Q: How does a small helical protein cover a hydrophobic surface while accommodating the charged residues around it? That is the problem posed by this site on the RNase III domain of Bacillus cereus ribonuclease 3.

The target sequence is: FKVFQEKIGITFTDEKLLIQAFTHSSYVNEHRKKPHEDNERLEFLGDAVLELTVSQYLFQKYPTMSEGELTKLRAAIVCEPSLVRFANELSFGSLVLLGKGEEMTGGRERPALLADVFEAFIGALYLDQG

The starting minibinder is: SRLARKGRAFRVAVAFRERAARRGEHVSPLTFLISFMIAATIEMYLEMAEEAPGELTAEDYEVLELFARMEEVEREEARRQ

The predicted pose of the binder on its target:
């Protein structure tokens, strides 16, 4: 995770949040005695953070665009195919902690999993640095 | 090609952050990621238009037009700085 942070130029104050964002529930289910929390609650938060921060960015930067135009842009930016694209461009698949079963079924490349991890990462970043 | 496009959106976002830093401005991590996300989404739409134009809906073309307007705004801001 240190190399990843250096690559993107973002350093977490609480690195446990970063690790949690990349911890899939399948990993926790197979390692129940370890103090790992899965990323599901971070994904829940990250979904809201993305909606708000993208909306605010578009609202402030493009004052001549209508509400309908802003809504179309936001949908294009935060939809699953886009989130998967972002995760792949940042090589998130290599960082995810998966259980053996999930790994063997190709979870590391699964679109829905990667999109969820991206949202969880945003949730973690928001909590760490706001 | 696909290799030439790999990482371009990330490099665009990094360049944006570096230019701001040279002006003494701080770009928050979330703002950096939003700039990356927008650049990557634009690349995704351009690739669809180039590789599979028959699969684009009318709404996809509307989004492409909106991206063109966004890029025009960015060019105007760069000119004023």
């Amino acid at each position: 995770f240190k190399v990843f942070q250096e690559k993107i130029g973002i350093t977490f104050t609480d690195e446990k949040l970063l690790i949690q964002a990349f911890t899939h529930s399948s990993y926790v289910n197979e390692h129940r005695k370890k103090p790992h929390e899965d990323n599901e609650r971070l994904e829940f938060l990250g979904d809201a953070v993305l909606e708000l921060t993208v909306s605010q960015y578009l609202f402030q930067k493009y004052p001549t665009m209508s509400e309908g135009e802003l809504t179309k842009l936001r949908a294009a930016i935060v939809c699953e195919p886009s989130l998967v694209r972002f995760a792949n461009e940042l090589s998130f698949g290599s960082l995810v902690l998966l259980g053996k079963g999930e790994e063997m079924t190709g979870g590391r490349e699964r679109p829905a999993l990667l999109a969820d991890v991206f949202e969880a990462f945003i949730g973690a970043l928001y909590l760490d640095q706001g | 090609s696909r290799l030439a496009r790999k990482g371009r959106a990330f490099r665009v976002a990094v360049a944006f952050r570096e230019r701001a830093a040279r002006r003494g401005e701080h770009v928050s991590p979330l703002t950096f990621l939003i700039s990356f996300m927008i650049a990557a989404t634009i690349e995704m739409y351009l690739e669809m238009a180039e590789e599979a134009p028959g699969e684009l809906t009318a709404e996809d073309y509307e989004v492409l037009e909106l991206f063109a307007r966004m890029e025009e705004v960015e060019r105007e801001e760069a000119r004023r700085q």

A: The structures and outcomes discussed here are a model's predictions, plausible but untested by experiment. The binder's helix 2 lies across target residues including I10, Y57 and F86, helix 3 covers the stretch from target K61 to A76, and helix 1 reaches target I8. Each candidate is built on the best design so far, called the reference, and compared with it.

Q: What does T41->A do in helix 2?

A: The modelled interface deteriorates. Threonine touches target A76, whereas alanine meets target I77, and the salt bridge from binder E77 to target K61 disappears. The cost may lie partly in such indirect shifts.

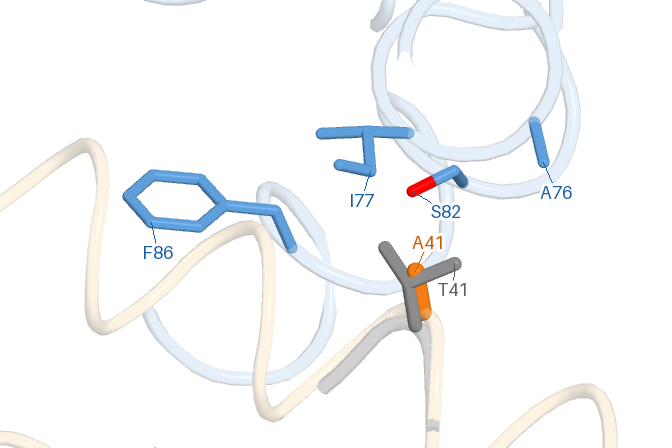
T41->A near target A76, I77, S82 and F86, with the old side chain gray, the new one orange and target residues blue. Each close-up shows one of several predicted models, with close polar atoms joined by dashes; the description keeps to bonds found in a majority of the models.

Q: How about I34->V + E59->D + M70->V?

A: This candidate scores slightly above the start and becomes the reference. In helix 2, V34 retains the contacts with target T53, V54 and Y57. In helix 3, D59 forms a salt bridge with target K72, which glutamate only grazes, while V70 keeps target Y62 but loses L73. The charge pair may help, though its effect is not isolated.

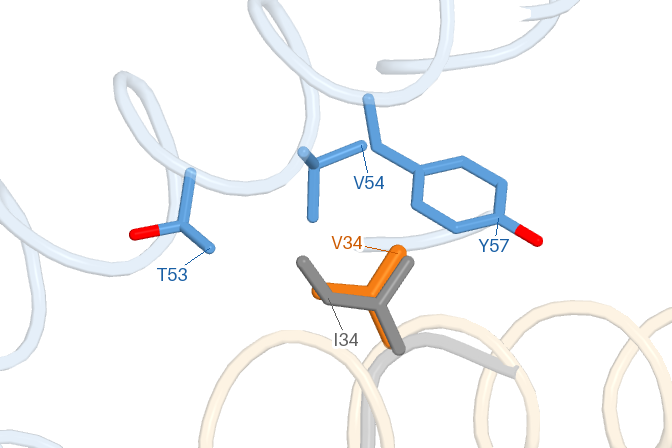
I34->V beside target T53, V54 and Y57.

Q: And S35->N, in helix 2?

A: Predicted binding is essentially unchanged, so serine stays. Asparagine turns a marginal contact with target Y57 into a hydrogen bond, but binder M37 and I38 lose touch with target I77, perhaps cancelling any gain.

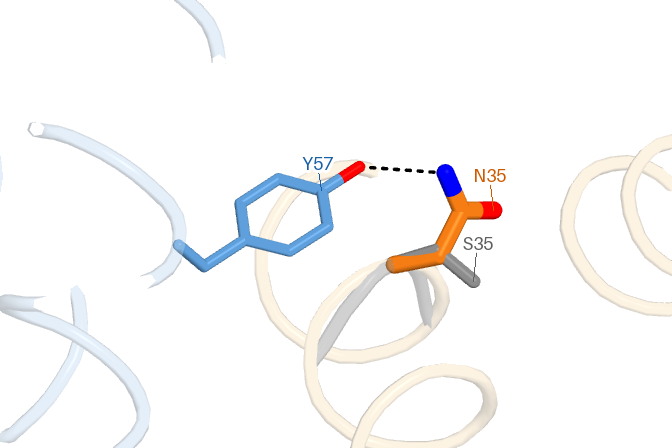
S35->N next to target Y57.

Q: What comes of F10->L + L30->N?

A: The pair scores about level with the reference and is not kept. In helix 1, L10 meets target K7 instead of I8 and L90. In helix 2, N30 trades leucine's contacts with target V49, I122, L125 and Y126 for target T53 and a hydrogen bond to the backbone of target G130.

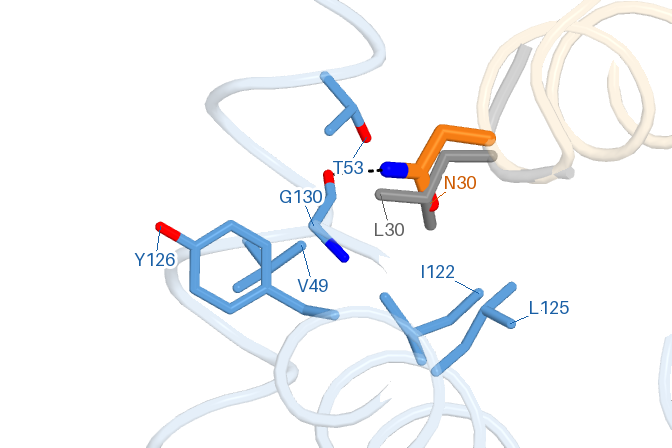
L30->N among target V49, T53, I122, L125, Y126 and G130.

Q: What about P29->F + A40->F + T41->I, all in helix 2?

A: The candidate is predicted to bind far worse. F29 adds target Q129 to proline's contacts, F40 reaches beyond target F86 to R85 and E89, and I41 keeps target I77 but loses A76. Nearby, binder L30 and L33 shed hydrophobic contacts, suggesting that the combined bulk disturbs how the helix sits.

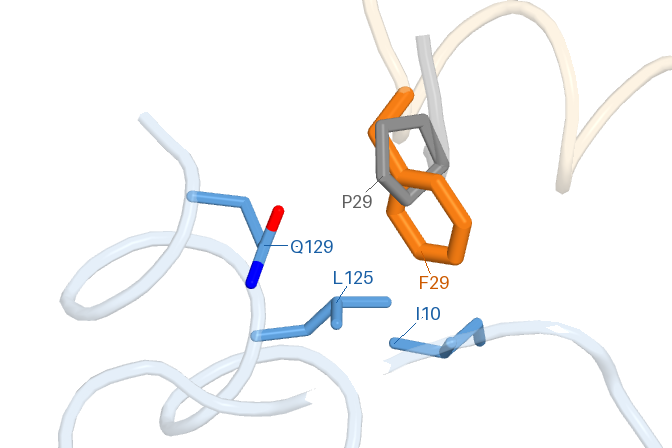
P29->F with target I10, L125 and Q129.

Q: How does F16->R + L33->I + R69->E fare?

A: The modelled interaction gets weaker. I33 in helix 2 preserves the contacts with target I10 and F121, but R16 in helix 1 brings a positive charge near target K61. In helix 3, reversing the binder's charge at position 69 replaces a salt bridge to target E69 with a pair of negative charges. Repulsion is a plausible cause.

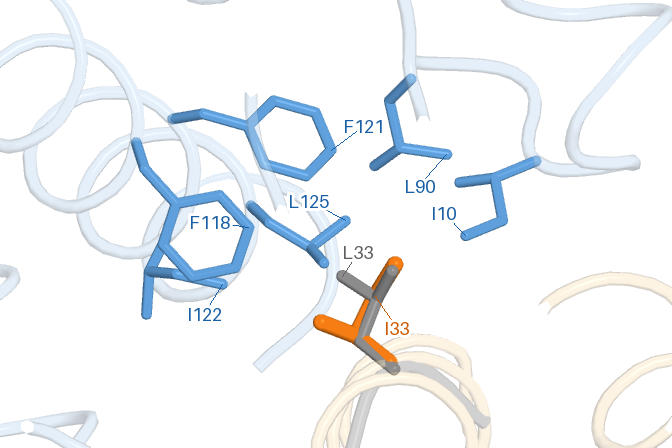
L33->I amid target I10, F118, F121, I122 and L125.

Q: What is the effect of F67->L + R69->F in helix 3?

A: The modelled interface holds about steady, and the reference stays as it is. L67 touches target L73, as phenylalanine does. F69 gives up arginine's salt bridge to target E69 but keeps target M65 and adds Y62, so nonpolar contact may make up for the missing charge pair.

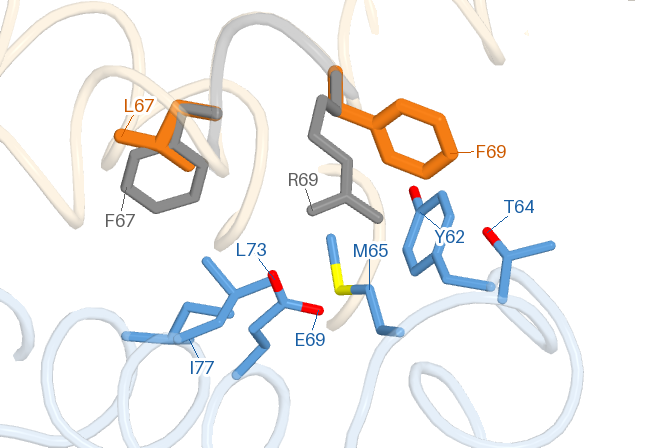
F67->L + R69->F near target Y62, M65, E69 and L73.

Q: What happens with M44->D + E47->Q + E77->D?

A: The combination is computed to be unfavorable. In helix 2, D44 gains a salt bridge to target R85 as Q47 gives one up, and methionine's contact with target S82 goes. D77 in helix 3 still pairs with target K61. Relocating a salt bridge may not repay the loss of methionine's nonpolar surface.

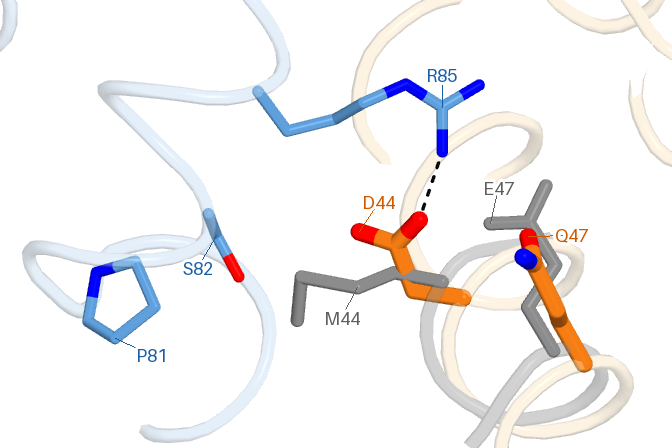
M44->D + E47->Q beside target P81, S82 and R85.

Q: Where does F10->L + E74->D land?

A: It is predicted to bind better and becomes the reference. L10 again exchanges target I8 and L90 for K7, while binder F32 picks up target I8. In helix 3, D74 keeps the salt bridge to target K61 and adds a hydrogen bond to target Y62, and binder F67 gains target A76 and I77. The shorter acid may seat this helix more snugly, but neither mutation is tested alone.

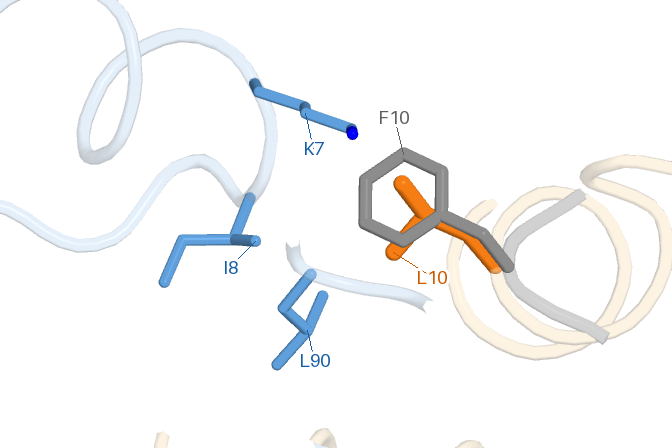
F10->L near target K7, I8 and L90.

Q: And L33->M + T41->A, in helix 2?

A: There is little computed difference, and neither is carried forward. M33 leaves target I10, keeps F121 and reaches F118 and I122. A41 rests against target F86, which threonine only brushes in this reference. Alanine alone is unfavorable in the starting design, so its effect seems to depend on its surroundings, or methionine offsets it.

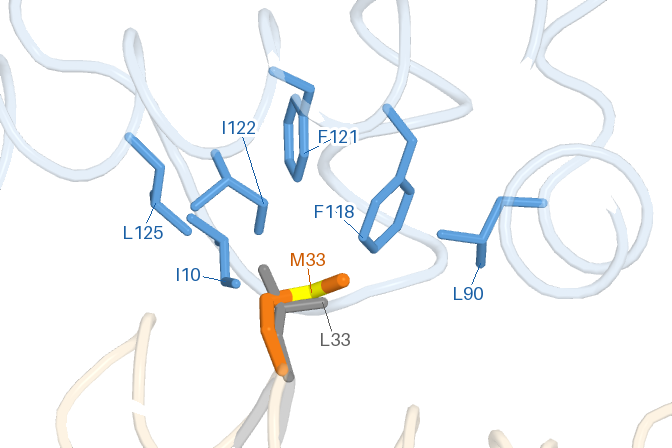
L33->M among target I10, F118, F121 and I122.

Q: What does F16->D + F36->N do?

A: The modelled interaction gets much weaker. In helix 2, the F36 ring spans target F86, E89 and L90, whereas asparagine reaches only F86. D16 has no lasting contact, though F16 itself merely skims target Y57 and K61. The lost ring at 36 is therefore the likelier cause.

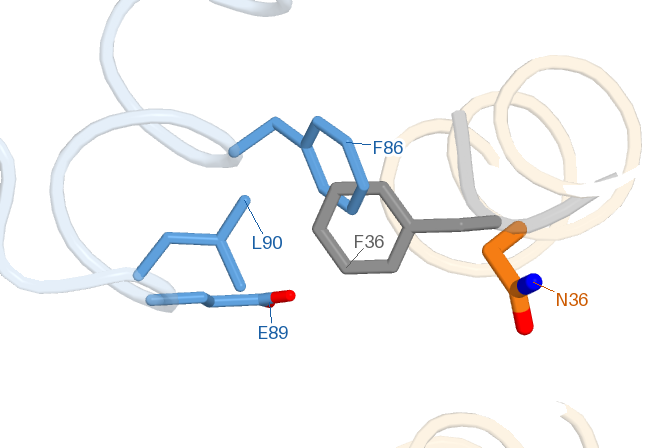
F36->N facing target F86, E89 and L90.

Q: How about M37->Q + L66->H + E77->W?

A: This candidate scores far below the reference. M37 in helix 2 sits among hydrophobic target residues L50, I77, F86 and F118. Glutamine hydrogen-bonds to the target I77 backbone but loses L50 and F118. In helix 3, H66 loses leucine's contact with target L73, and W77 forfeits the salt bridge to target K61. Burying an amide is probably costly, though all three may contribute.

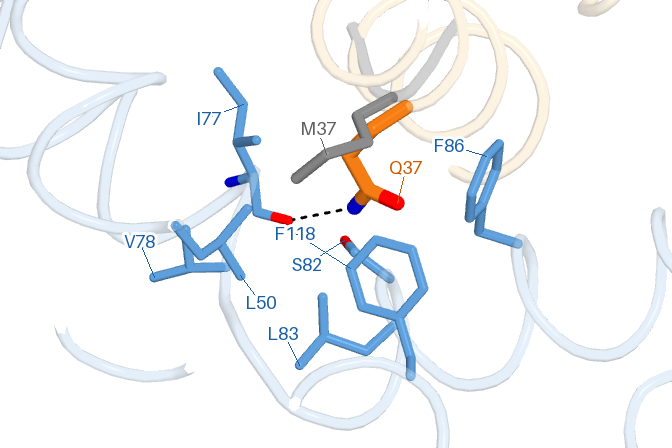
M37->Q amid target L50, I77, F86 and F118.

Q: What comes of F36->V + E47->W in helix 2?

A: The modelled interface deteriorates sharply. Neither new side chain keeps a consistent hold on the target, so both the ring's cover of target F86, E89 and L90 and the salt bridge to target R85 vanish. Valine is hydrophobic but apparently too short at 36, although the two losses cannot be separated.

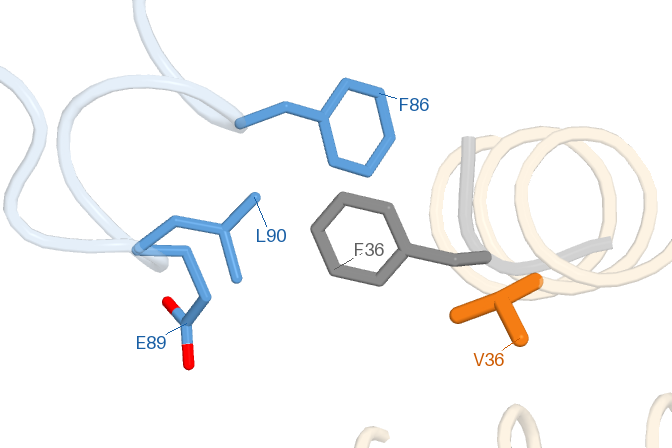
F36->V near target F86, E89 and L90.

Q: How does M37->Y + E77->D fare?

A: It is computed to be strongly unfavorable. Tyrosine keeps all of methionine's partners, adds target S82 and L83, and hydrogen-bonds to target S82 and the I77 backbone, so its own contacts do not explain the result. However, D77 now hardly reaches target K61, and binder L10, R17 and P29 each lose a contact. Fitting a rigid ring here may displace the rest of the binder.

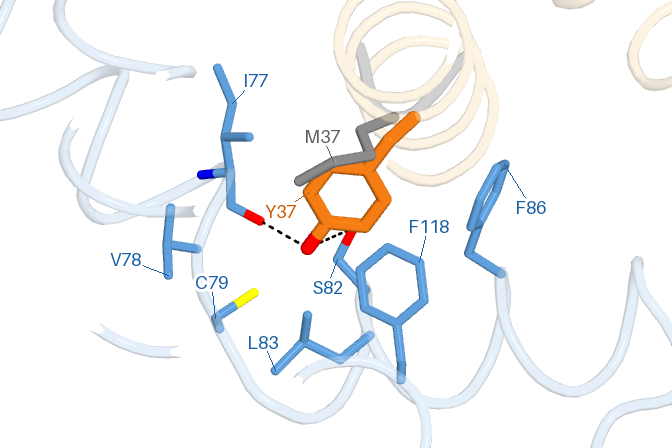
M37->Y among target I77, S82, L83, F86 and F118.

Q: What about V34->G + F67->R + V70->N?

A: Predicted binding is far worse. Glycine gives up nearly all of valine's contact with target T53, V54 and Y57, and may also loosen helix 2. In helix 3, R67 abandons target L73, A76 and I77, while N70 swaps nonpolar contact with target Y62 and L73 for a hydrogen bond to Y62. Removing hydrophobic surface from both helices probably accounts for the drop.

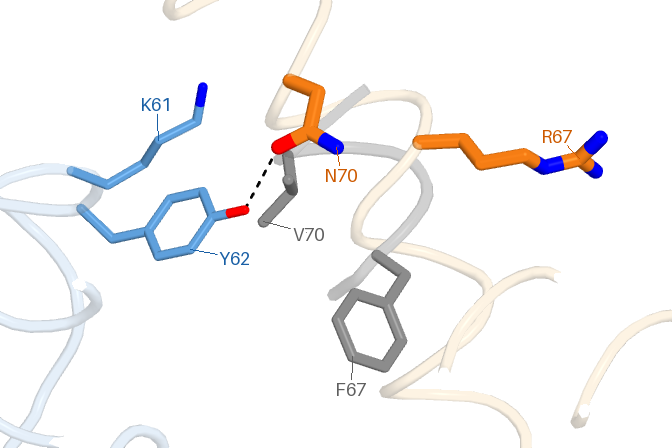
F67->R + V70->N with target K61 and Y62, the old binder superimposed on the new pose.

Q: And A40->S, in helix 2?

A: It scores about even with the reference, so alanine remains. Serine keeps the contact with target F86 and adds hydrogen bonds to target R85 and E89. Such bonds may do little more than replace those made with water.

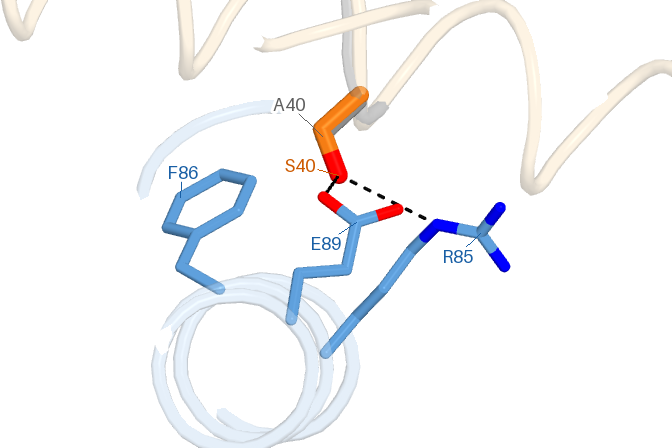
A40->S beside target R85, F86 and E89.

Q: What does E43->W do, a turn further along?

A: The modelled interaction gets slightly weaker. Tryptophan, like glutamate, only brushes target R85, so the large ring finds little to cover. Elsewhere, binder T41 gains target I77 and binder F67 loses target A76, leaving no clear cause.

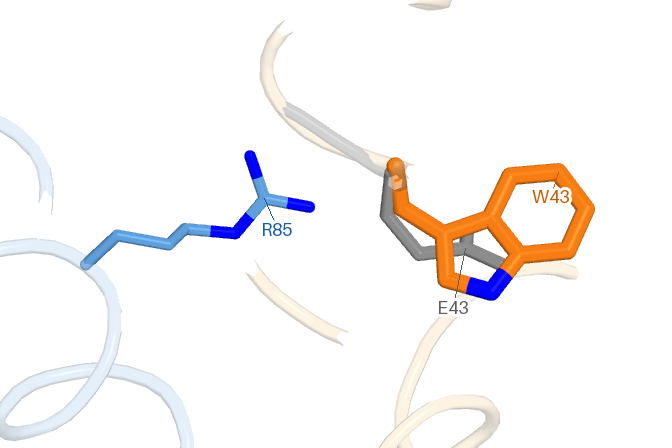
E43->W near target R85.

Q: And E43->D at the same position?

A: The modelled interface improves, and this candidate becomes the reference. The contacts offer no simple explanation: in place of glutamate's glancing contact with target R85, aspartate lies near the like-charged target E89. Binder M44 gains target P81, but that also occurs in candidates that make no difference.

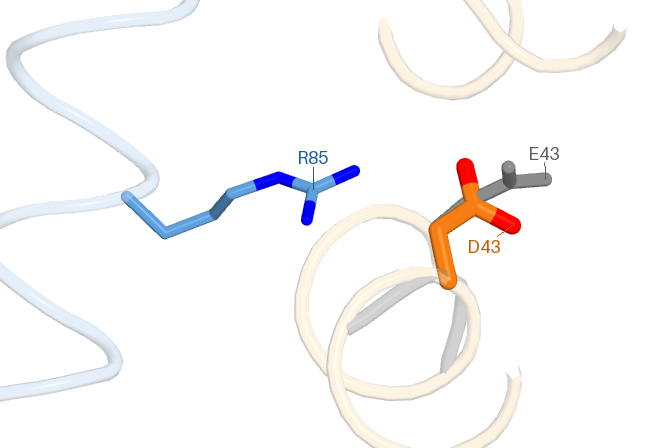
E43->D near target R85.

Q: What happens with V63->W in helix 3?

A: The candidate is predicted to bind worse. Valine touches target K72 and A76, while tryptophan keeps only K72. Binder M37 and F67 both lose target I77, which suggests that the larger side chain disturbs the fit around it.

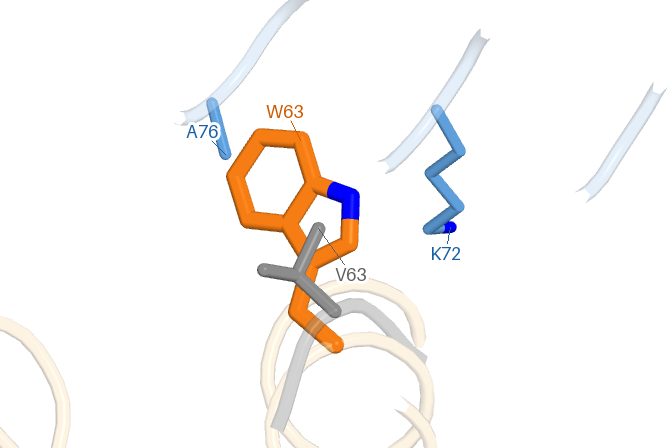
V63->W beside target K72 and A76.

Q: Which design is best overall?

A: The one carrying F10->L + I34->V + E43->D + E59->D + M70->V + E74->D. It scores far above the start, and its interface is predicted with confidence. Each of its mutations trims a side chain while preserving its acidic or hydrophobic character.

Its sequence is: SRLARKGRALRVAVAFRERAARRGEHVSPLTFLVSFMIAATIDMYLEMAEEAPGELTADDYEVLELFARVEEVDREEARRQ

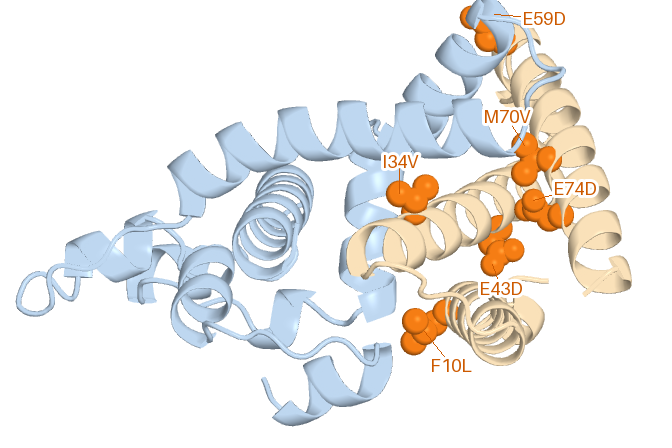
The final complex, with the target pale blue, the binder pale orange and side chains that differ from the start as orange spheres.

Q: So what does this target want from a binder?

A: The predictions favor a closely fitted hydrophobic face. On helix 2, that means an aromatic F36 over target F86 and L90, a flexible nonpolar M37 among target L50, I77, F86 and F118, a branched aliphatic residue at 34, a small one at 40 and methionine at 44. On helix 3, nonpolar residues at 63, 66, 67 and 70 cover the surface around target Y62, L73 and A76.

At the rim, they favor complementary charges: binder E47 with target R85, acids at 59 and 62 near target K72, and acids at 74 and 77 near target K61. Binder position 69 appears to accept arginine or phenylalanine, and aspartate is preferred at 43 for unclear reasons.

They disfavor shrinking F36, replacing M37 with glutamine or tyrosine, stripping hydrophobic contacts from 34, 67 and 70, and adding bulk at 63 or across 29, 40 and 41. Like charges facing target K61 and E69 also look risky, and extra hydrogen bonds alone bring little predicted gain. Many of these preferences rest on mutations made together, so they are less certain for any single position.